# Designing a nanobody against an S26 family signal peptidase

Our target is an S26 family signal peptidase from Actinomycetes.

Target sequence: MIRIAVVDGSSMAPTLRDGDRVLVRRTRRVRRGDITLIAMPAGWILKRVTGLPGDAGVPPGTYHVLGDNADASIDSREFGCVPAAWVYGVVVRLMASSSKPVSG

Starting nanobody, numbered sequentially like the target: QVQLVESGGGLVQAGGSLRLSCAASGSISSNNIMGWYRQAPGKQRELVAAIASDGSTKYADSVKGRFTISRDNAKNTVYLQMNSLKPGDTAVYYCNLNDIDDYGDGVYWGQGTQVTVSS

Backbone model:
């Protein structure tokens, strides 16, 4: 299953910028360096997986995640590792910015 | 639509305990995350604890070891047991729910309940 997500905020800058549209594949297969769409209680975030289960400091069944823009990112430095079950999927492509969600 | 009903807030002395409850009603998928955020005066709202339908949990470092989140999936109800309370835990506590299968528009919030920890 493929879903379009709209980037909100600057936590993944310069890789992904506010308003960018990305294609997300729903998957349980997550690799180091993937950008993932993660469900949190307050909503959805996009973060890069920097730690996998089995890495030092990464509990079983969890991922360590960071935003690419450290100054603008609340991520595992603040809330620790996220349960793998909260990861919806991985970003597979950045769409062209001319593809607007509301005015086409 | 989903409604969240919170209970259990109040005034307690430092070192004491409170138990918060939040019941969700309405159309909710079996795949959701429920949790608690808090906001103290002059501070940003922060995650306290969350628990998904599969039982996986997340805690803020500041509450780890003192707070325990749990849920009853049949009732879509989340509980927060708060032990060893400190004045720094004083805040409005908000229950919330993210219905994961609703792909982005399934986030709901309670009205908030005040927790005040006196010295």
């Amino acid at each position: 299953m493929i879903r379009i997500a709209v980037v909100d905020g600057s936590s993944m800058a310069p890789t992904l910028r506010d308003g960018d549209r990305v294609l997300v594949r729903r998957t349980r297969r997550v690799r180091r360096g993937d950008i993932t769409l993660i469900a949190m209680p307050a909503g959805w975030i996009l973060k890069r997986v920097t730690g996998l289960p089995g890495d030092a400091g990464v509990p079983p069944g969890t991922y360590h995640v960071l935003g690419d823009n450290a100054d603008a990112s609340i991520d595992s430095r603040e809330f620790g590792c996220v349960p793998a079950a909260w990861v919806y999927g991985v970003v597979v492509r950045l769409m062209a910015s001319s593809s607007k969600p509301v005015s086409g | 639509q989903v409604q969240l009903v919170e209970s259990g807030g109040g005034l307690v002395q430092a070192g004491g305990s409170l138990r918060l409850s939040c019941a969700a009603s309405g159309s909710i998928s079996s795949n959701n995350i429920m949790g608690w955020y808090r906001q103290a005066p002059g501070k940003q709202r922060e995650l306290v604890a969350a628990i998904a339908s599969d039982g996986s949990t997340k805690y803020a470092d500041s509450v780890k070891g003192r707070f325990t989140i749990s849920r009853d999936n049949a009732k879509n109800t989340v509980y927060l047991q708060m032990n060893s309370l400190k004045p720094g835990d004083t805040a409005v506590y908000y229950c919330n729910l993210n219905d994961i299968d609703d792909y982005g528009d399934g986030v709901y919030w309670g009205q908030g309940t005040q927790v005040t920890v006196s010295s």

Nothing here is measured: every structure and binding effect is a computational prediction.

## I33T+A50V+N96Y

We begin with three replacements around the target's Pro41. The binder's Ile33, in CDR1, touches Ala39, Met40, Pro41 and Trp86. Its Ala50, in CDR2, meets Pro41 and Trp86, and its Asn96, in CDR3, hydrogen-bonds to the Pro41 backbone.

Put simply, this trio is predicted to make the binder stick far less tightly. No reliable pose emerges, so we can only suspect crowding or lost nonpolar contact. The starting design remains the running best.

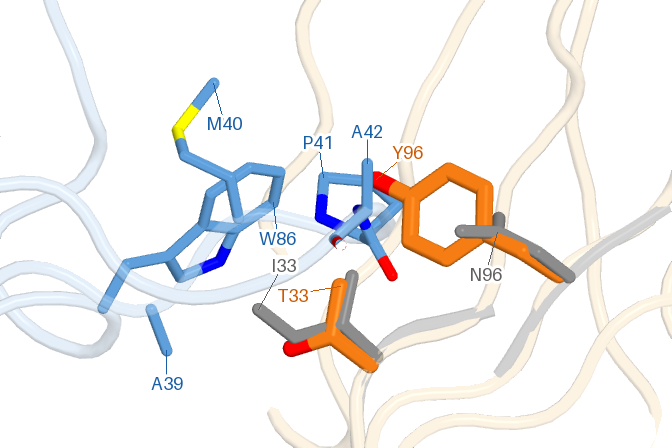
I33T and N96Y laid onto the earlier pose near Pro41 and Trp86, with old side chains gray, new ones orange and target residues blue. The close-ups each come from a single predicted structure, whose polar contacts are dashed; the description keeps to bonds found in a majority of the models.

## S56F+K58Y

Now two aromatic rings enter CDR2. The binder's Ser56 touches the target's Pro83 and hydrogen-bonds to Trp86. Lys58 hydrogen-bonds to the Phe79 backbone and lies along Phe79, Gly80, Cys81 and Trp86.

We flag this pair for a possible large loss of predicted affinity. The binder cannot be placed with confidence; perhaps the rings are too bulky here.

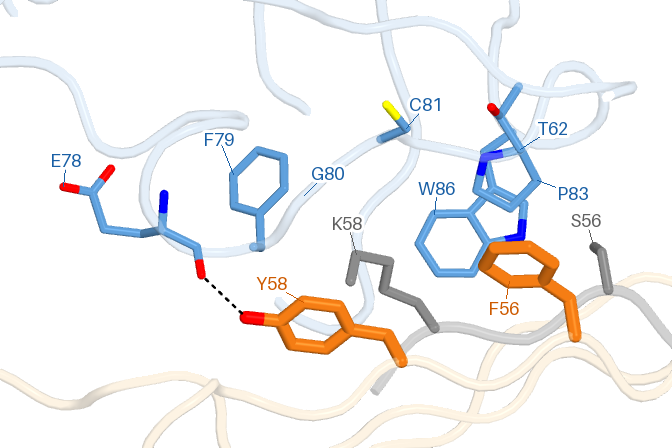
K58Y and S56F near the target's Phe79, Pro83 and Trp86.

## K58Y+N98T+Y103S

This step combines tyrosine in place of Lys58 with two CDR3 replacements. The binder's Asn98 touches the target's Pro41 and hydrogen-bonds to the backbone of Met40 and Gly43, while Tyr103 rests against Arg3.

In silico, affinity declines relative to the running best. The pose is again uncertain. Tyr58 is common to two losses, though never tested alone.

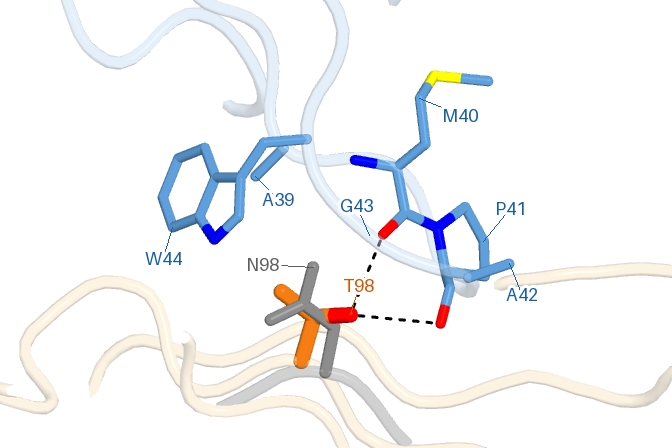
N98T beside the target's stretch from Ala39 to Trp44.

## K58M+Y103Q

Here the binder's Lys58, beside the target's Phe79 and Trp86, becomes uncharged methionine. Tyr103, against Arg3, becomes glutamine.

Simply put, we expect tighter binding, and this becomes the running best. Met58 gives up the hydrogen bond but nestles among Met40, Phe79, Val82 and Trp86. The binder's framework Asp61 also gains a backbone-to-backbone hydrogen bond with Glu78. Since Gln103 has no lasting contact, the likelier explanation is a nonpolar side chain suiting a nonpolar patch.

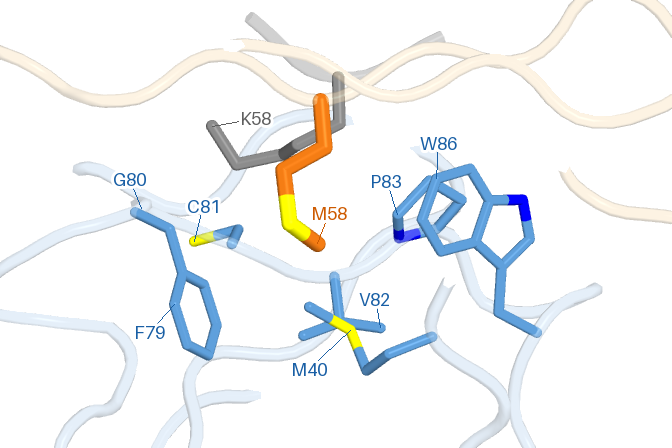
K58M among the target's Met40, Phe79, Val82 and Trp86.

## G35Y+N96L+V107M

The binder's Gly35 only grazes the target's Pro41, Asn96 hydrogen-bonds to that proline's backbone, and Val107 in CDR3 touches Ala42.

The flag here is a possible steep drop in modelled affinity. No dependable pose appears. The added bulk may crowd the target's loop, and leucine cannot supply asparagine's hydrogen bond.

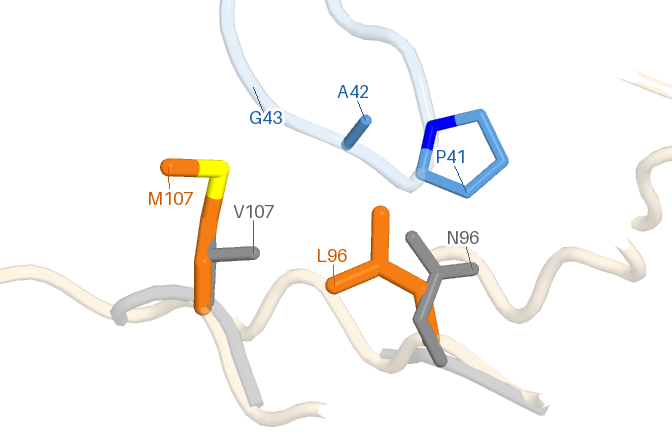
V107M and N96L laid onto the earlier pose beside Pro41, Ala42 and Gly43.

## I33A+N98L

Next we shrink the binder's Ile33, which spans the target's Ala39 to Pro41 and Trp86. Asn98 exchanges its amide, bonded to the Met40 and Gly43 backbone, for a leucine side chain.

In silico, affinity falls far below the running best. Ala33 reaches only Pro41. Leu98 touches Ala39, Met40, Pro41 and Gly43, without the hydrogen bonds. Either sacrifice could explain the result.

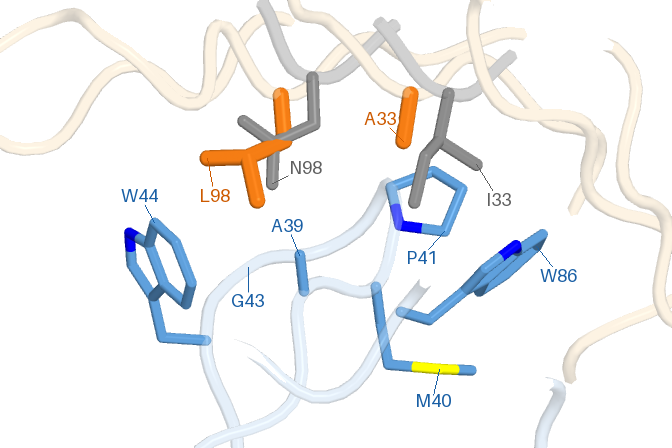
N98L and I33A near the target's Ala39, Pro41, Gly43 and Trp86.

## M58L+N98L+G104E

We try leucine for the binder's hydrogen-bonding Asn98 again, this time with Ile33 intact. Met58, among the target's Met40, Phe79, Val82 and Trp86, also becomes leucine. Gly104, a CDR3 residue without steady contacts, becomes glutamate.

Put simply, the binder is predicted to hold more tightly, and we carry all three forward. Leu58 keeps the same partners, Glu104 finds none, and Leu98 stretches across Ala39, Met40, Pro41, Gly43 and Trp44. The binder's Leu47, Asp61 and Val107 gain contacts, while Tyr37 and Asn96 lose their hydrogen bonds.

Broader nonpolar contact may outweigh those bonds, though no replacement is isolated. Leu98 can evidently belong to a better design, which points to I33A as the previous step's problem.

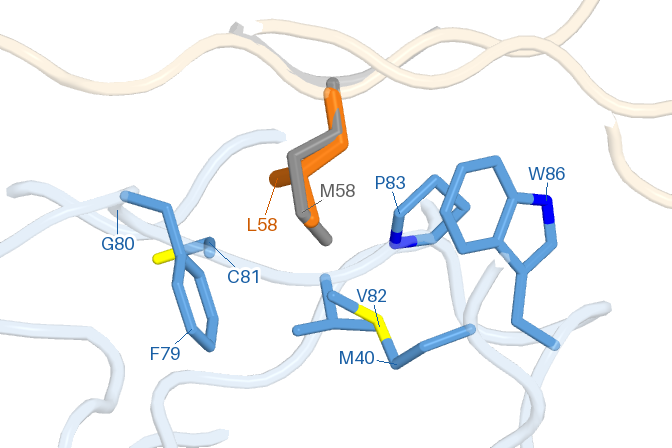
M58L among the target's Met40, Phe79, Val82 and Trp86.

## N96M+L98M+I100M

Now three methionines enter CDR3. The binder's Asn96 touches the target's Pro41, Leu98 covers the loop from Ala39 to Trp44, and Ile100 meets Ala39 and Trp44.

We flag a possible large loss in computed affinity. Met96 still touches Pro41 and Met100 reaches additionally to Trp86 and Tyr88, but Met98 lets go of Met40 and Pro41. Both Leu47 and Leu58 of the binder lose Phe79. Extra reach apparently cannot make up for a looser center.

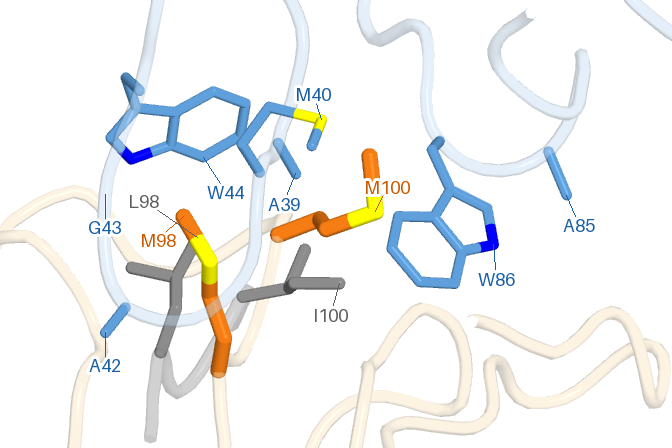
L98M and I100M near the target's Ala39, Met40, Trp44 and Trp86.

## Y59P+L98S

The binder's Tyr59, in CDR2, just brushes the target's Phe79. We make it proline and put a small polar serine in place of the loop-covering Leu98.

In silico, affinity drops sharply. Pro59 still brushes Phe79, but Ser98 retains only Pro41. The Tyr37 and Asn96 hydrogen bonds return, while Asp61 loses its own and Leu47 leaves Met40 and Phe79. Uncovering the loop probably hurts, and proline may disturb the binder's backbone.

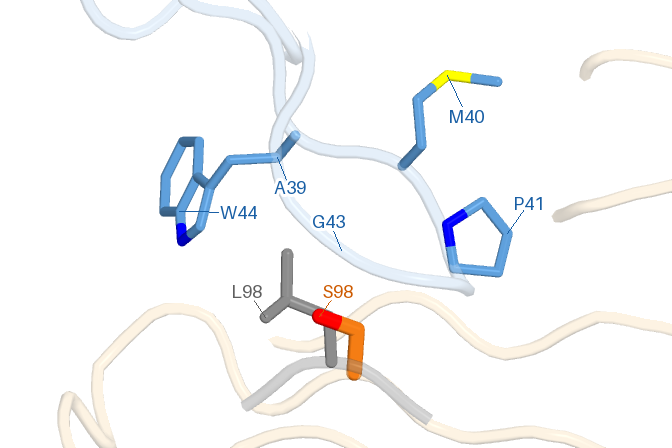
L98S beside the target's Ala39, Met40, Pro41, Gly43 and Trp44.

## S56W+L98I

The binder's Ser56, hydrogen-bonded to the target's Trp86, becomes tryptophan. Leu98, lying over Ala39 to Trp44, becomes its isomer isoleucine.

Simply put, the predicted grip is much weaker. Without a trustworthy pose, we cannot distinguish a problem of bulk at 56 from one of branching at 98.

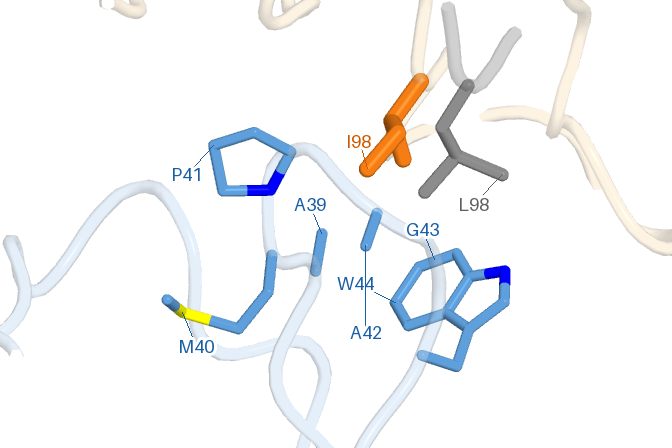
L98I beside the target's stretch from Ala39 to Trp44.

## M34I+A50L

In this step, the binder's Met34 in CDR1 has only a glancing contact with the target's Pro41, while Ala50 sits against Pro41 and Trp86.

Our flag is a possible major loss of predicted affinity. Ile34 makes no steady contact. Leu50 adds Met40 and Asn96 regains its hydrogen bond, but the binder's Leu47 loses Met40 and Val107 loses Gly43. The contacts hardly explain so large a decline; leucine may wedge the surfaces apart.

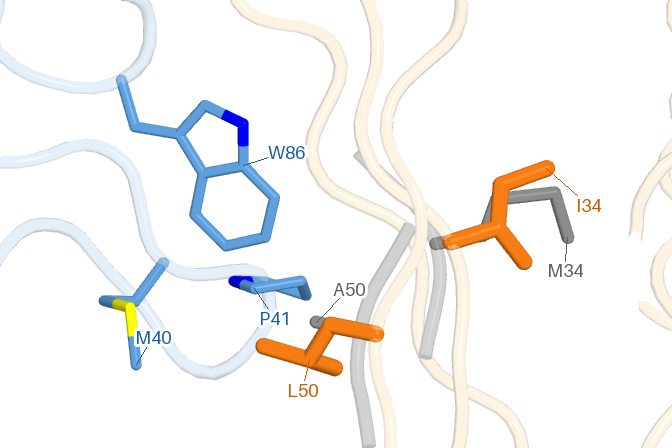
A50L and M34I near the target's Met40, Pro41 and Trp86.

## I33A+L58V+L98E

Here we shrink two of the binder's nonpolar residues and give a third a charge. Ile33 touches the target's Ala39, Pro41 and Trp86; Leu58 occupies the Phe79 patch; Leu98 covers the Pro41 loop.

In silico, affinity lands far below the running best, and the binder adopts a different pose. Ala33 meets Leu23, Val58 meets Ile4 and Arg21, and Glu98 forms a salt bridge with Arg93. That bridge more likely signals a lost original fit than a useful new site.

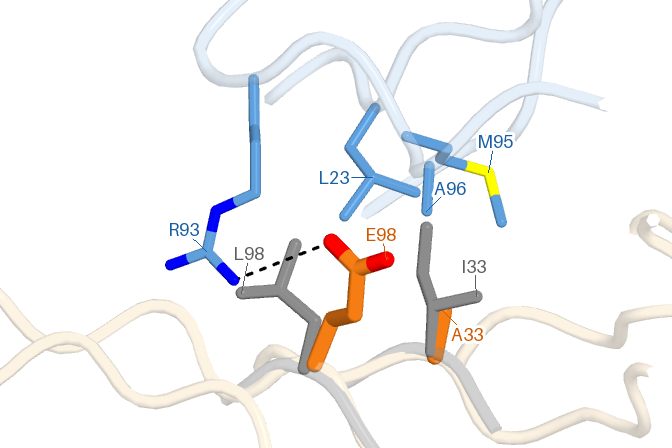
L98E and I33A near the target's Leu23 and Arg93, with the old binder laid onto the new pose.

## A50Y+D54E+D105N

The binder's Ala50 faces the target's Pro41 and Trp86, and Asp54 in CDR2 skims Ala85. Asp105, in CDR3, forms a salt bridge with Arg3.

Put simply, we expect this variant to stick far less tightly. Its placement is unresolved. Tyrosine may overfill position 50, and neutral asparagine cannot keep the salt bridge.

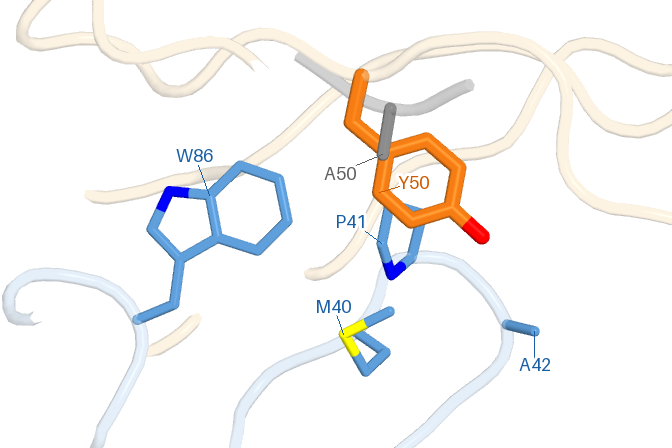
A50Y near the target's Met40, Pro41, Ala42 and Trp86.

## L97I+D99N+D105E

All three replacements lie in CDR3. The binder's Leu97 grazes the target's Pro41, Asp99 has no steady partner, and Asp105 pairs with Arg3.

We flag a possible gain in predicted affinity, and this becomes the running best. Ile97 and Asn99 contact the target no more than their predecessors. Glu105, one carbon longer, keeps the salt bridge and also touches and hydrogen-bonds to Trp44. The Tyr37 and Asn96 hydrogen bonds return, though Leu47, Ile100 and Val107 each shed a contact. Glutamate's reach is a plausible cause, but it is not tested alone.

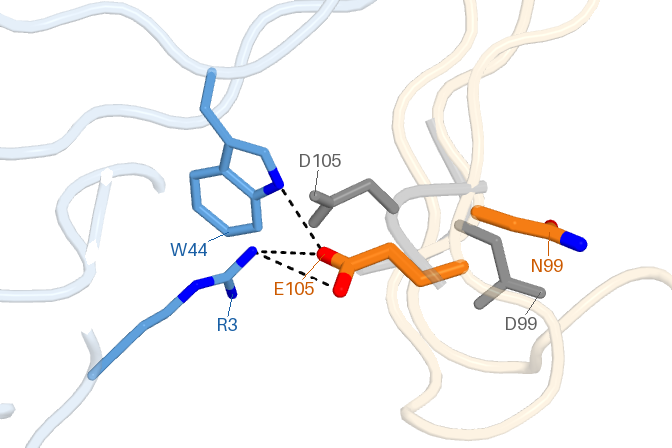
D105E and D99N with the target's Arg3 and Trp44.

## S56M+L58P

Back in CDR2, the binder's Ser56 touches the target's Pro83 and bonds to Trp86, while Leu58 fills the patch beside Phe79.

In silico, affinity declines steeply, and no convincing pose is found. Methionine lacks serine's hydroxyl, and proline could both underfill the patch and distort the binder's strand.

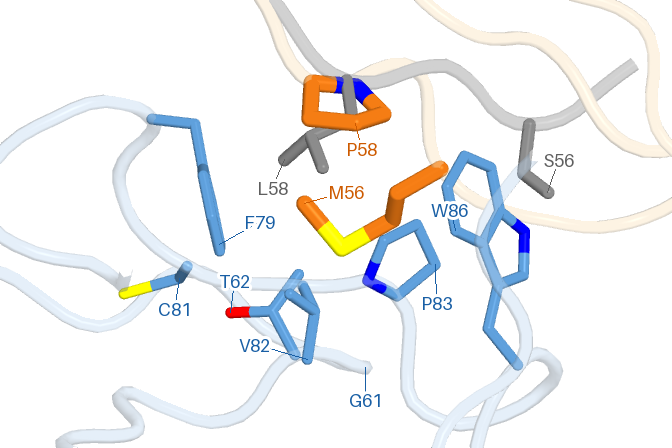
L58P and S56M laid onto the earlier pose near Phe79, Pro83 and Trp86.

## G35I+A50W+I97V

The binder's Gly35 and Ile97 lie at the fringe of the target's Pro41, and Ala50 contacts both Pro41 and Trp86.

Simply put, binding is predicted to be much weaker. The pose is uncertain, but every enlargement at 35 or 50 has accompanied a large loss, suggesting little spare room.

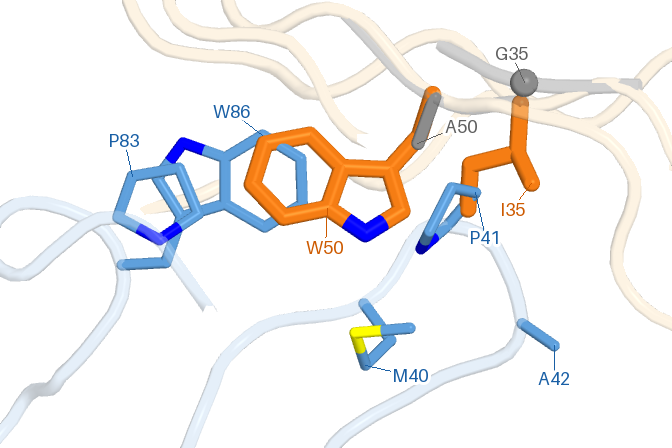
A50W and G35I laid onto the earlier pose near Met40, Pro41 and Trp86.

## S56T+L98Y+I100T

The binder's Ser56 meets the target's Pro83 and Trp86. Leu98 now touches Ala39, Met40, Pro41 and Trp44, and Ile100 touches Trp44.

We flag a possible large loss of modelled affinity. Thr56 preserves serine's contacts. Tyr98 trades Met40 for Gly43 and hydrogen-bonds to Trp44, while Thr100 loses steady contact. The new bond may not repay the lost nonpolar packing, although the contacts leave the size of the drop unexplained.

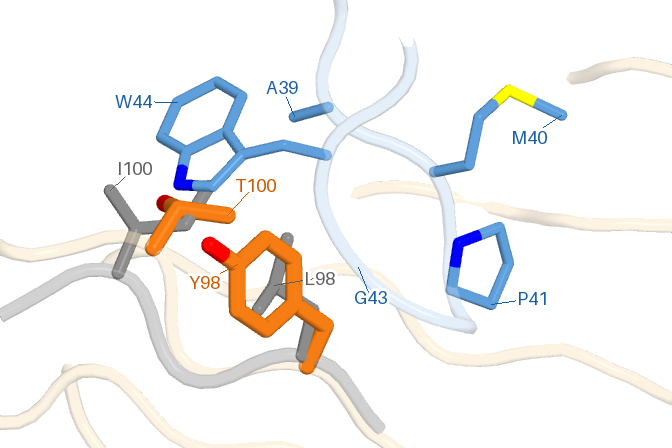
L98Y and I100T near the target's Ala39, Met40, Pro41 and Trp44.

## What this target wants

The overall best carries K58L+L97I+N98L+D99N+Y103Q+G104E+D105E. It is predicted to bind far better than the start, with a confidently modelled interface.

Final sequence: QVQLVESGGGLVQAGGSLRLSCAASGSISSNNIMGWYRQAPGKQRELVAAIASDGSTLYADSVKGRFTISRDNAKNTVYLQMNSLKPGDTAVYYCNILNIDDQEEGVYWGQGTQVTVSS

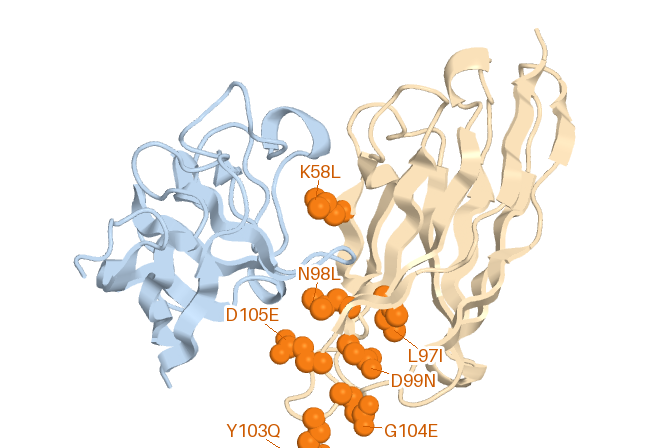
The final complex, with the target pale blue, the binder pale orange and side chains that differ from the start as orange spheres.

The predictions favor a close, largely nonpolar fit around the target's Pro41 loop and Trp86. On the binder, that means isoleucine at 33, leucine at 98, and leucine or methionine at 58 against Met40, Phe79, Val82 and Trp86. Ile100 covers Trp44, while Tyr37, Val107 and Trp109 meet Ala42.

They also favor well-placed polar groups: the binder's Ser56 bonding to Trp86, Tyr37 and Asn96 to the loop's backbone, and Glu105 reaching both Arg3 and Trp44.

Because replacements come in groups, the warnings are inferences. The predictions disfavor enlarging the binder's Gly35, Ala50, Ser56 or Asn96, shrinking Ile33, putting tyrosine or proline at 58, and exchanging Leu98 for something polar or differently shaped.